Biochemist: The target is the UPF0235 protein F2811_03260 from Actinomycetota: MAEALIPVRLGPRSSSERVGEVREGRLVVKVSAPPVDGQANAALCVLLAKRLGVPKSRVSVRRGERSRDKLVAVDGLEQSVADFTLGFG

The starting nanobody, numbered sequentially along its chain, is: EVQLVESGGGVVQPGGSLRLSCAASGFSISNFVLYWYRQAAGIERELIASITISGITQYVDSVKGRFTISRDNSENTMYLQMNSLRAEDTGLYYCAAPGTTEAHGTGLHHYWGQGTLVTVSS

Predicted complex (target, then binder):
Amino acid sequence: MAEALIPVRLGPRSSSERVGEVREGRLVVKVSAPPVDGQANAALCVLLAKRLGVPKSRVSVRRGERSRDKLVAVDGLEQSVADFTLGFG
Amino acid sequence: EVQLVESGGGVVQPGGSLRLSCAASGFSISNFVLYWYRQAAGIERELIASITISGITQYVDSVKGRFTISRDNSENTMYLQMNSLRAEDTGLYYCAAPGTTEAHGTGLHHYWGQGTLVTVSS
Repeated sequence: MAEALIPVRLGPRSSSERVGEVREGRLVVKVSAPPVDGQANAALCVLLAKRLGVPKSRVSVRRGERSRDKLVAVDGLEQSVADFTLGFG
Repeated sequence: EVQLVESGGGVVQPGGSLRLSCAASGFSISNFVLYWYRQAAGIERELIASITISGITQYVDSVKGRFTISRDNSENTMYLQMNSLRAEDTGLYYCAAPGTTEAHGTGLHHYWGQGTLVTVSS
């Protein structure tokens, strides 16, 4: 079963939400939710699910739940496809 | 039930242009990231272009600036405009919507057809 692991740098509080560029090997993502663990992580997963065109239930924070530097898992998506779509490379 | 059908391939001279189409049935493309792959003889399929639901595009370096992926949700069709074609672009071209089926867990659709053949020859 395929699983993509996406290194993410979650940006500080933002007036708008977006999935940005890859910088220093991490996808920069901005969310408006406060950086309390559950809220920002939920917003991140929703935003990535939308960008990748997968159901939200496939997207979860695997590592770094309390850190700005996170590893996000996407169940059922090949790593190479996720990397291509998000601009890693 | 889900079907993607490629068309628009043909024989063209180097420097020429072709427009490929990918017509979808059994689902609406408006909810999916869409992909073009190509496969030269004896080589694995190569992911060459993607377009997100919001229209953000990515390309492999070898086609960047020459190929343009686009989508028309009202026609349920994706396109690949190929300009400045080269001999190395020869191959079968496939469209796909990987990562959209939860039942399989592979991230690639089983729903692509025979492909459409592009031959660039002098």

Structural biologist: All the structures and binding effects here are computed predictions, not laboratory measurements.

Biochemist: What happens with the nanobody swaps S54D in CDR2 and G99F and E102D in CDR3?

Structural biologist: The variant is predicted to bind better and becomes the parent, the design that later swaps build on. Asp54 forms a salt bridge with target Arg51, where serine had no lasting contact. Phe99 rests against target Gly53, Val54 and Leu77, which glycine only grazed. The shorter Asp102 loses glutamate's salt bridge to target Arg58. No single swap can take the credit.

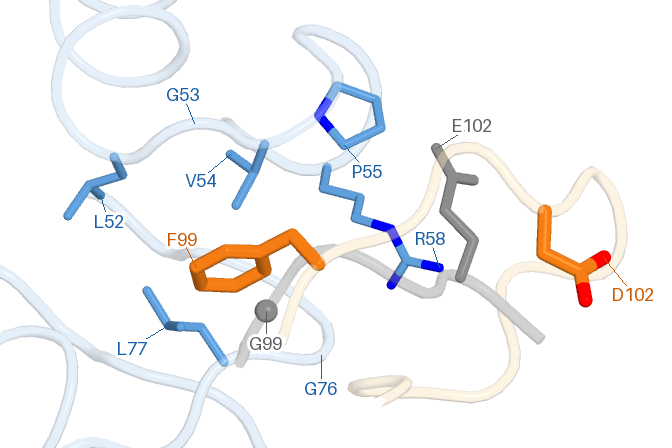
G99F and E102D near target Val54, Arg58 and Leu77, with old side chains gray, new ones orange and target residues blue. The close-ups each come from a single predicted structure, whose polar contacts are dashed; the text follows the consensus of the predictions, so the two can differ.

Biochemist: And P98L, in CDR3?

Structural biologist: It is predicted to bind far better, and it is kept. Proline made no stable contact, while leucine brushes target Val54 and Leu77. So light a touch hardly explains the gain; removing proline's backbone constraint may help the loop settle.

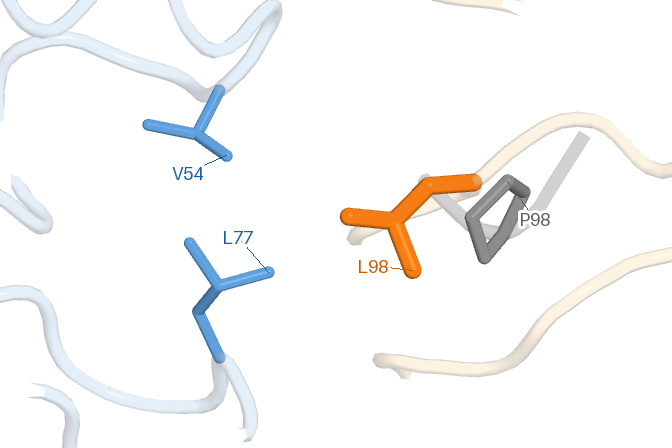
P98L beside target Val54 and Leu77.

Biochemist: What about Y35L, S50M and L108M, one in each CDR?

Structural biologist: Predicted binding is far worse, so the parent stays. There, Tyr35 lies against target Val81 and hydrogen-bonds to Thr85, Ser50 meets target Phe84, and Leu108 covers target Gly76 and Leu77. Leucine cannot supply tyrosine's hydrogen bond, but the variant cannot be placed reliably, leaving the cause open.

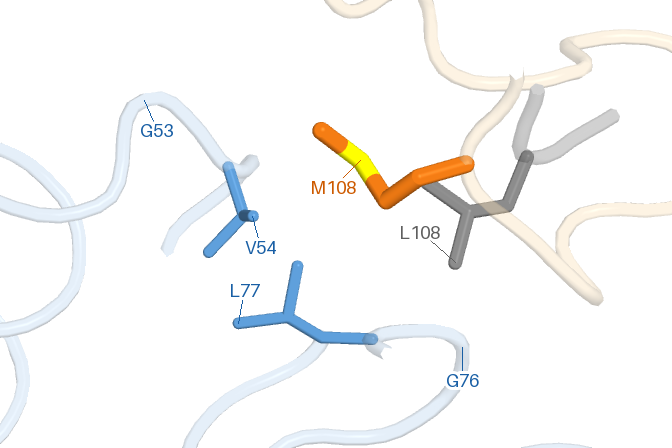
L108M near target Val54, Gly76 and Leu77.

Biochemist: How do V33Y, Y59I and D102N fare?

Structural biologist: They are predicted to bind far worse, with no trustworthy arrangement of the complex. In the parent, Val33 of CDR1 sits against target Leu52, while Tyr59 and Asp102 only skim target Phe84 and Arg58, respectively. Tyrosine might be too bulky at 33, though this step doesn't isolate it.

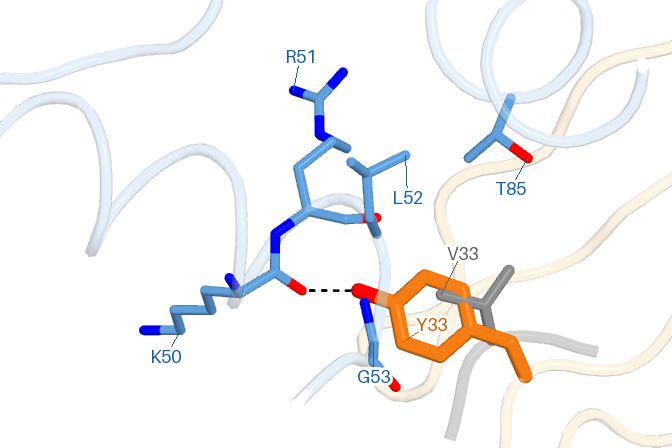
V33Y among target Arg51, Leu52 and Thr85.

Biochemist: What do F99G and T106N do in CDR3?

Structural biologist: This pair is predicted to bind better and gives the new parent. Phe99 no longer held a steady contact once Leu98 was present. The restored Gly99 makes a backbone hydrogen bond to target Arg58, as does binder Gly107, so glycine may let the loop approach more closely. Binder Leu98 and Thr101 also settle onto target Val81 and Pro55, respectively. Neither residue at 106 engages the target.

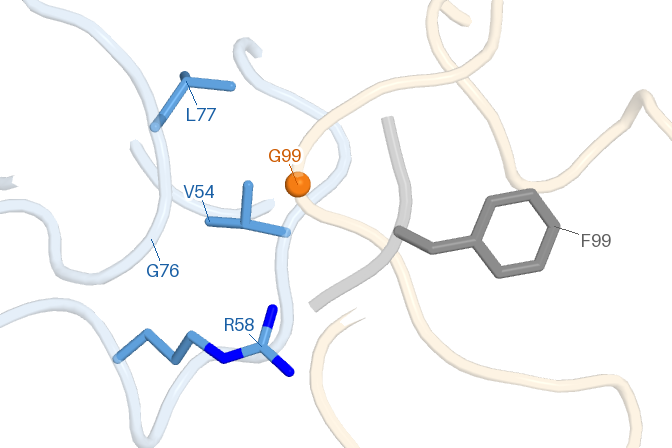
F99G near target Val54 and Arg58, with the old binder laid onto the new pose.

Biochemist: Suppose Y35T comes with G99V?

Structural biologist: Then the nanobody is predicted to bind far worse. The short Thr35 loses tyrosine's contacts with target Val81 and Thr85, and Val99 lacks glycine's backbone bond to target Arg58. Either loss could matter, and neither swap is kept.

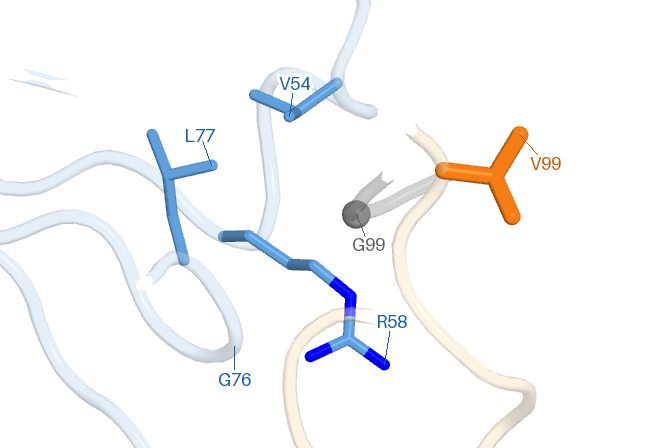
G99V alongside target Val54, Arg58 and Leu77.

Biochemist: And N31H, in CDR1?

Structural biologist: Predicted binding is about the same, so Asn31 stays. Neither side chain has a lasting contact with the target.

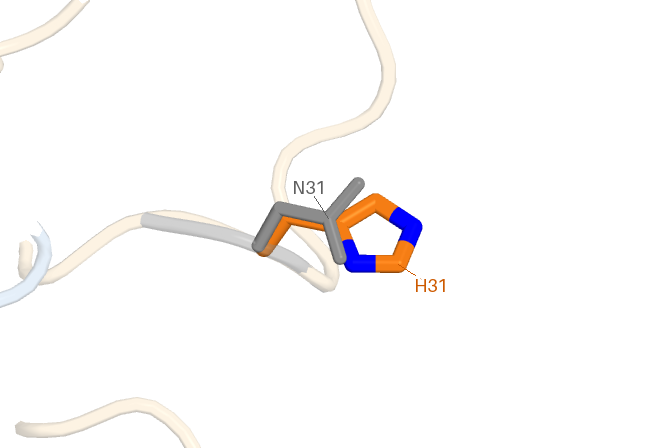
N31H, with no target residue close enough to draw.

Biochemist: What comes of Q58Y, G99D and G107L?

Structural biologist: The combination is predicted to bind far worse, and its placement is uncertain. The parent's Gln58, in CDR2, lies against target Phe84 and Thr85, and both glycines bond through their backbones to target Arg58. Adding side chains may disturb that loop, but Tyr58 could also contribute.

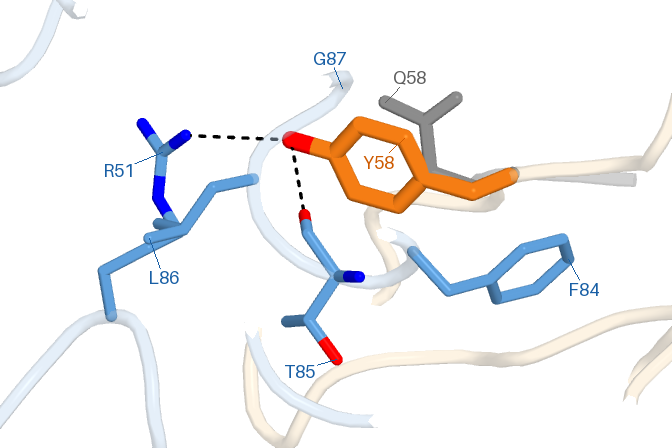
Q58Y near target Phe84 and Thr85.

Biochemist: How about G107Y alone?

Structural biologist: It is predicted to bind worse. Tyrosine leans on target Arg58, but the backbone bonds from binder positions 99 and 107 disappear, and Leu108 leaves target Met1 and Arg58. Ring packing seems a poor exchange for those contacts.

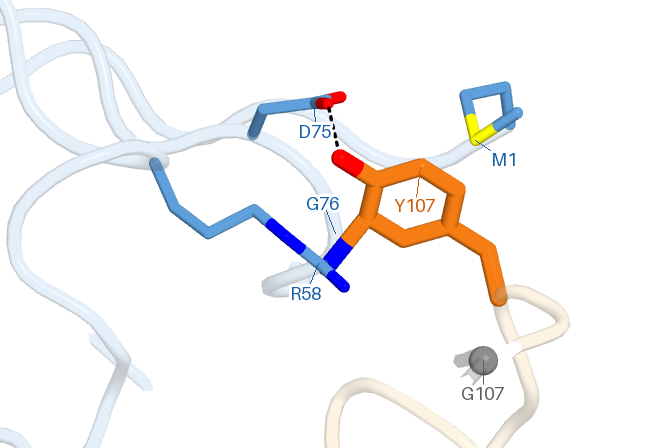
G107Y near target Met1 and Arg58, with the old binder laid onto the new pose.

Biochemist: What does S50Q do in CDR2?

Structural biologist: It is predicted to bind far worse. Glutamine keeps serine's contact with target Phe84 and adds a hydrogen bond to Thr85. However, binder Tyr35 and Gln58 lose their hold on that threonine, and Leu98 leaves target Val81. The longer side chain probably displaces its neighbors, so a new hydrogen bond need not be a net gain.

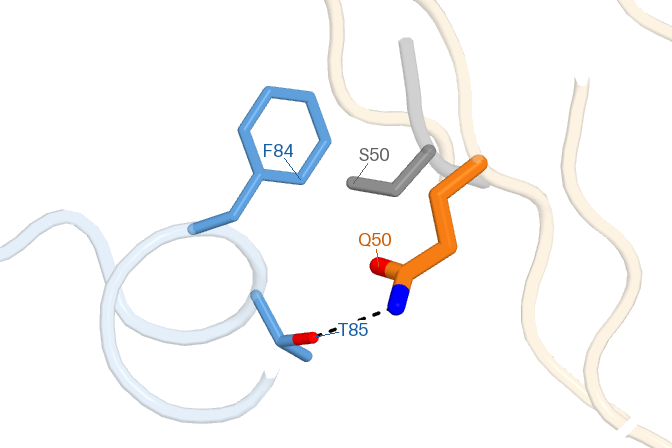
S50Q beside target Phe84 and Thr85.

Biochemist: And G107W?

Structural biologist: Binding is predicted to be worse than the parent's. Tryptophan spreads across target Val54, Pro55 and Arg58, yet costs the same backbone bonds and Leu108 contacts as tyrosine. Both results suggest that this spot suits a close backbone better than a large ring.

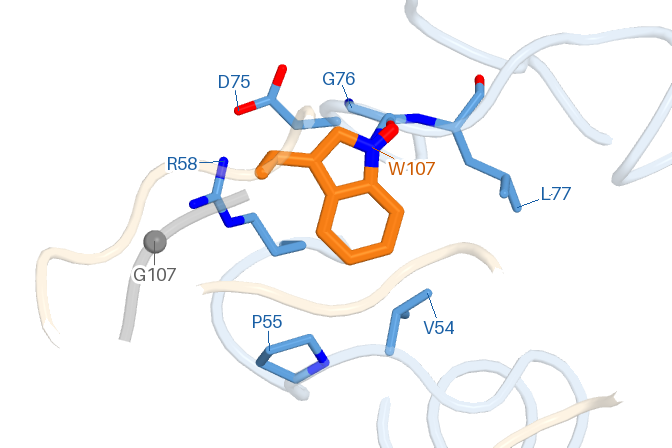
G107W near target Val54, Pro55 and Arg58, with the old binder laid onto the new pose.

Biochemist: What about T52N, in CDR2?

Structural biologist: That swap is predicted to bind far worse. Asparagine touches target Arg51 as threonine did, but binder Asp54 loses its salt bridge to that arginine. Threonine's branched shape may help position the charged pair.

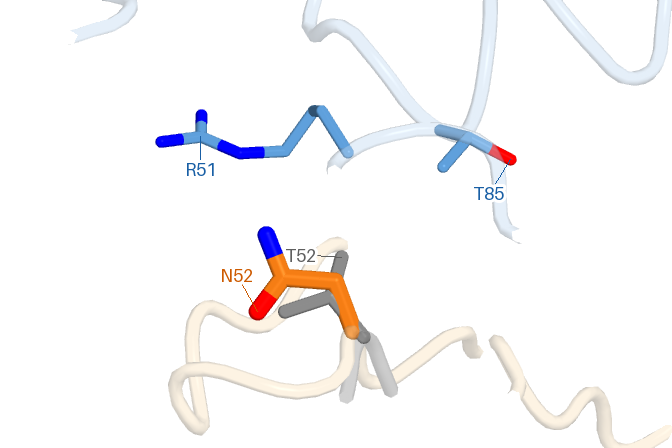
T52N with target Arg51 and Thr85.

Biochemist: How does a step with Y35Q, L98F and T101L turn out?

Structural biologist: The three together are predicted to bind worse. Gln35 only grazes target Val81 and lacks the bond to Thr85. Phe98 lies on target Val54 and Leu77 instead of Val81, and Leu101 loses threonine's contact with target Pro55. Both glycine bonds to target Arg58 also go, suggesting that CDR3 shifts.

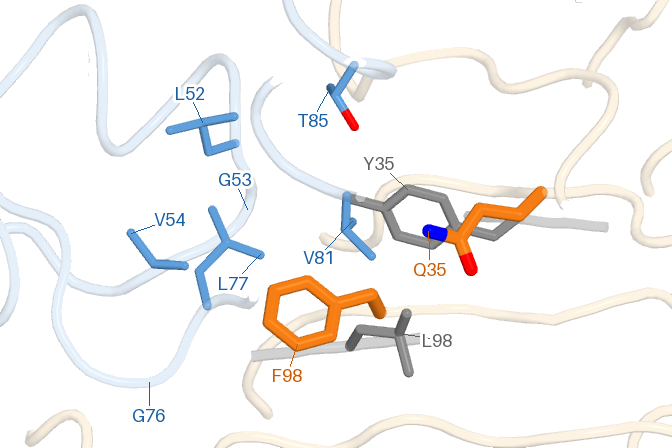
L98F and Y35Q among target Val54, Leu77, Val81 and Thr85.

Biochemist: And L98Y with G99D?

Structural biologist: This variant is also predicted to bind worse. Tyr98 keeps target Val81, reaches Leu77 and hydrogen-bonds to Glu78. But Asp99 finds no steady partner despite the positive target Arg58 nearby, and both backbone bonds to that arginine vanish. The gains apparently don't cover the losses.

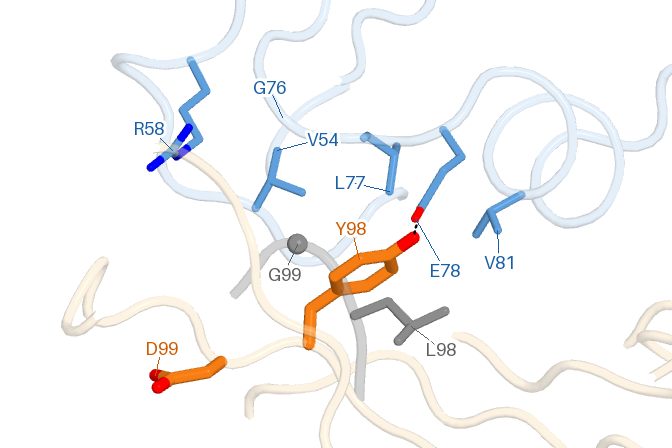
L98Y and G99D near target Arg58, Leu77, Glu78 and Val81.

Biochemist: What follows from V33H, S50L and T52D?

Structural biologist: Far worse predicted binding, without a dependable model of the complex. The parent's compact residues at these positions meet target Leu52, Phe84 and Arg51, respectively. Extra bulk or charge may fit poorly against these helices, but the effects can't be separated.

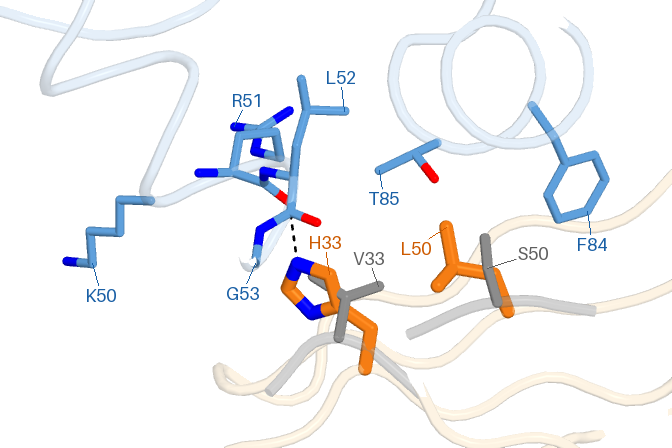
V33H and S50L near target Arg51, Leu52 and Phe84.

Biochemist: What about V33D with T101R?

Structural biologist: The pair is predicted to bind far worse, and no convincing pose emerges. Aspartate would put a charge where valine meets the hydrophobic target Leu52. Arginine, replacing threonine against target Pro55, might be repelled by target Arg58. Both explanations are inferences.

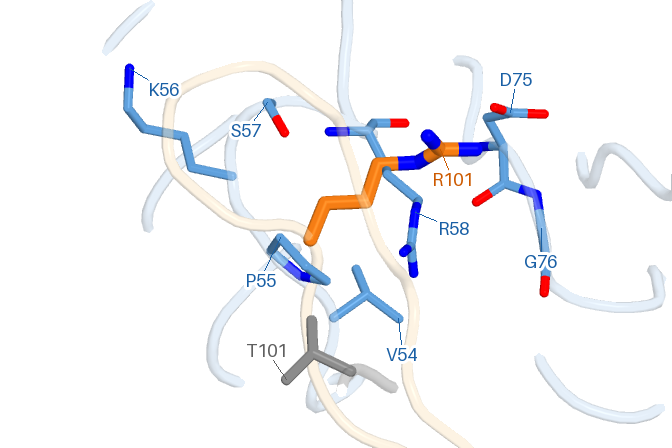
T101R near target Pro55, Lys56 and Arg58, with the variant laid onto the parent's pose.

Biochemist: How do Y35F and D54N compare with the parent?

Structural biologist: They are predicted to bind worse. Phe35 still covers target Val81 but has no hydroxyl for Thr85, and neutral Asn54 trades the salt bridge with target Arg51 for a faint touch. Some CDR3 contacts also lapse. Preserving shape without the polar chemistry appears insufficient.

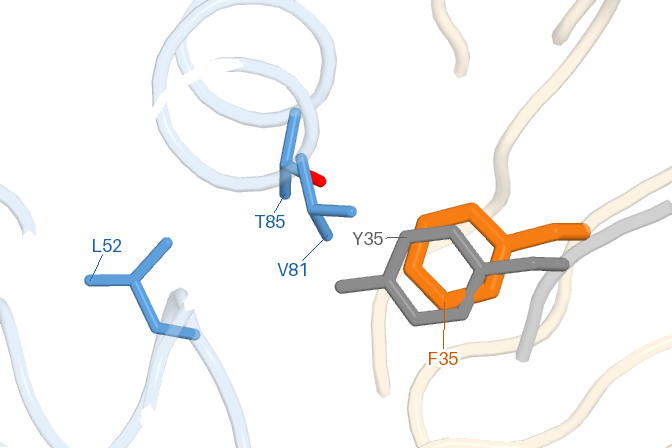
Y35F beside target Leu52, Val81 and Thr85.

Biochemist: And L108I, in CDR3?

Structural biologist: Predicted binding is essentially unchanged, and Leu108 stays. Isoleucine, similarly sized and hydrophobic, meets the same target residues: Met1, Arg58 and Gly76.

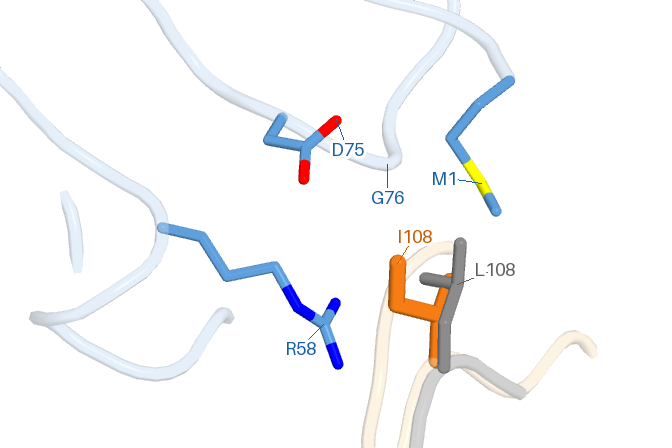
L108I with target Met1, Arg58 and Gly76.

Biochemist: Which design comes out best overall?

Structural biologist: The parent from the fifth step, predicted to bind far better than the start, with a confidently modelled interface. It carries S54D, P98L, E102D and T106N: EVQLVESGGGVVQPGGSLRLSCAASGFSISNFVLYWYRQAAGIERELIASITIDGITQYVDSVKGRFTISRDNSENTMYLQMNSLRAEDTGLYYCAALGTTDAHGNGLHHYWGQGTLVTVSS

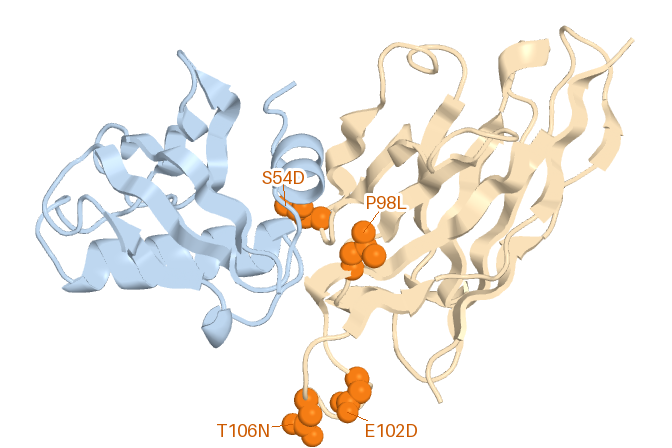
The final complex, with the target pale blue, the binder pale orange and side chains that differ from the start as orange spheres.

Biochemist: So what does this target want from a binder?

Structural biologist: Against its helices, the predictions favor compact binder residues: Val33 on target Leu52, Ser50 on target Phe84 and Thr52 on target Arg51, with acidic Asp54 pairing with that arginine. Binder Tyr35 offers a ring to target Val81 and a hydroxyl to Thr85, while binder Leu47 and Gln58 help cover target Phe84.

In CDR3, they favor leucine at 98, the clearest single gain, and glycines at 99 and 107 whose backbones reach target Arg58. Thr101 rests on target Pro55, and either leucine or isoleucine serves at 108.

They disfavor aromatic rings at 107, glutamine at 50 and asparagine at 52. From combined swaps only, they also argue against bulk or charge at 33 and against replacing Tyr35. Added contacts tend not to pay here when they cost the existing hydrogen bonds.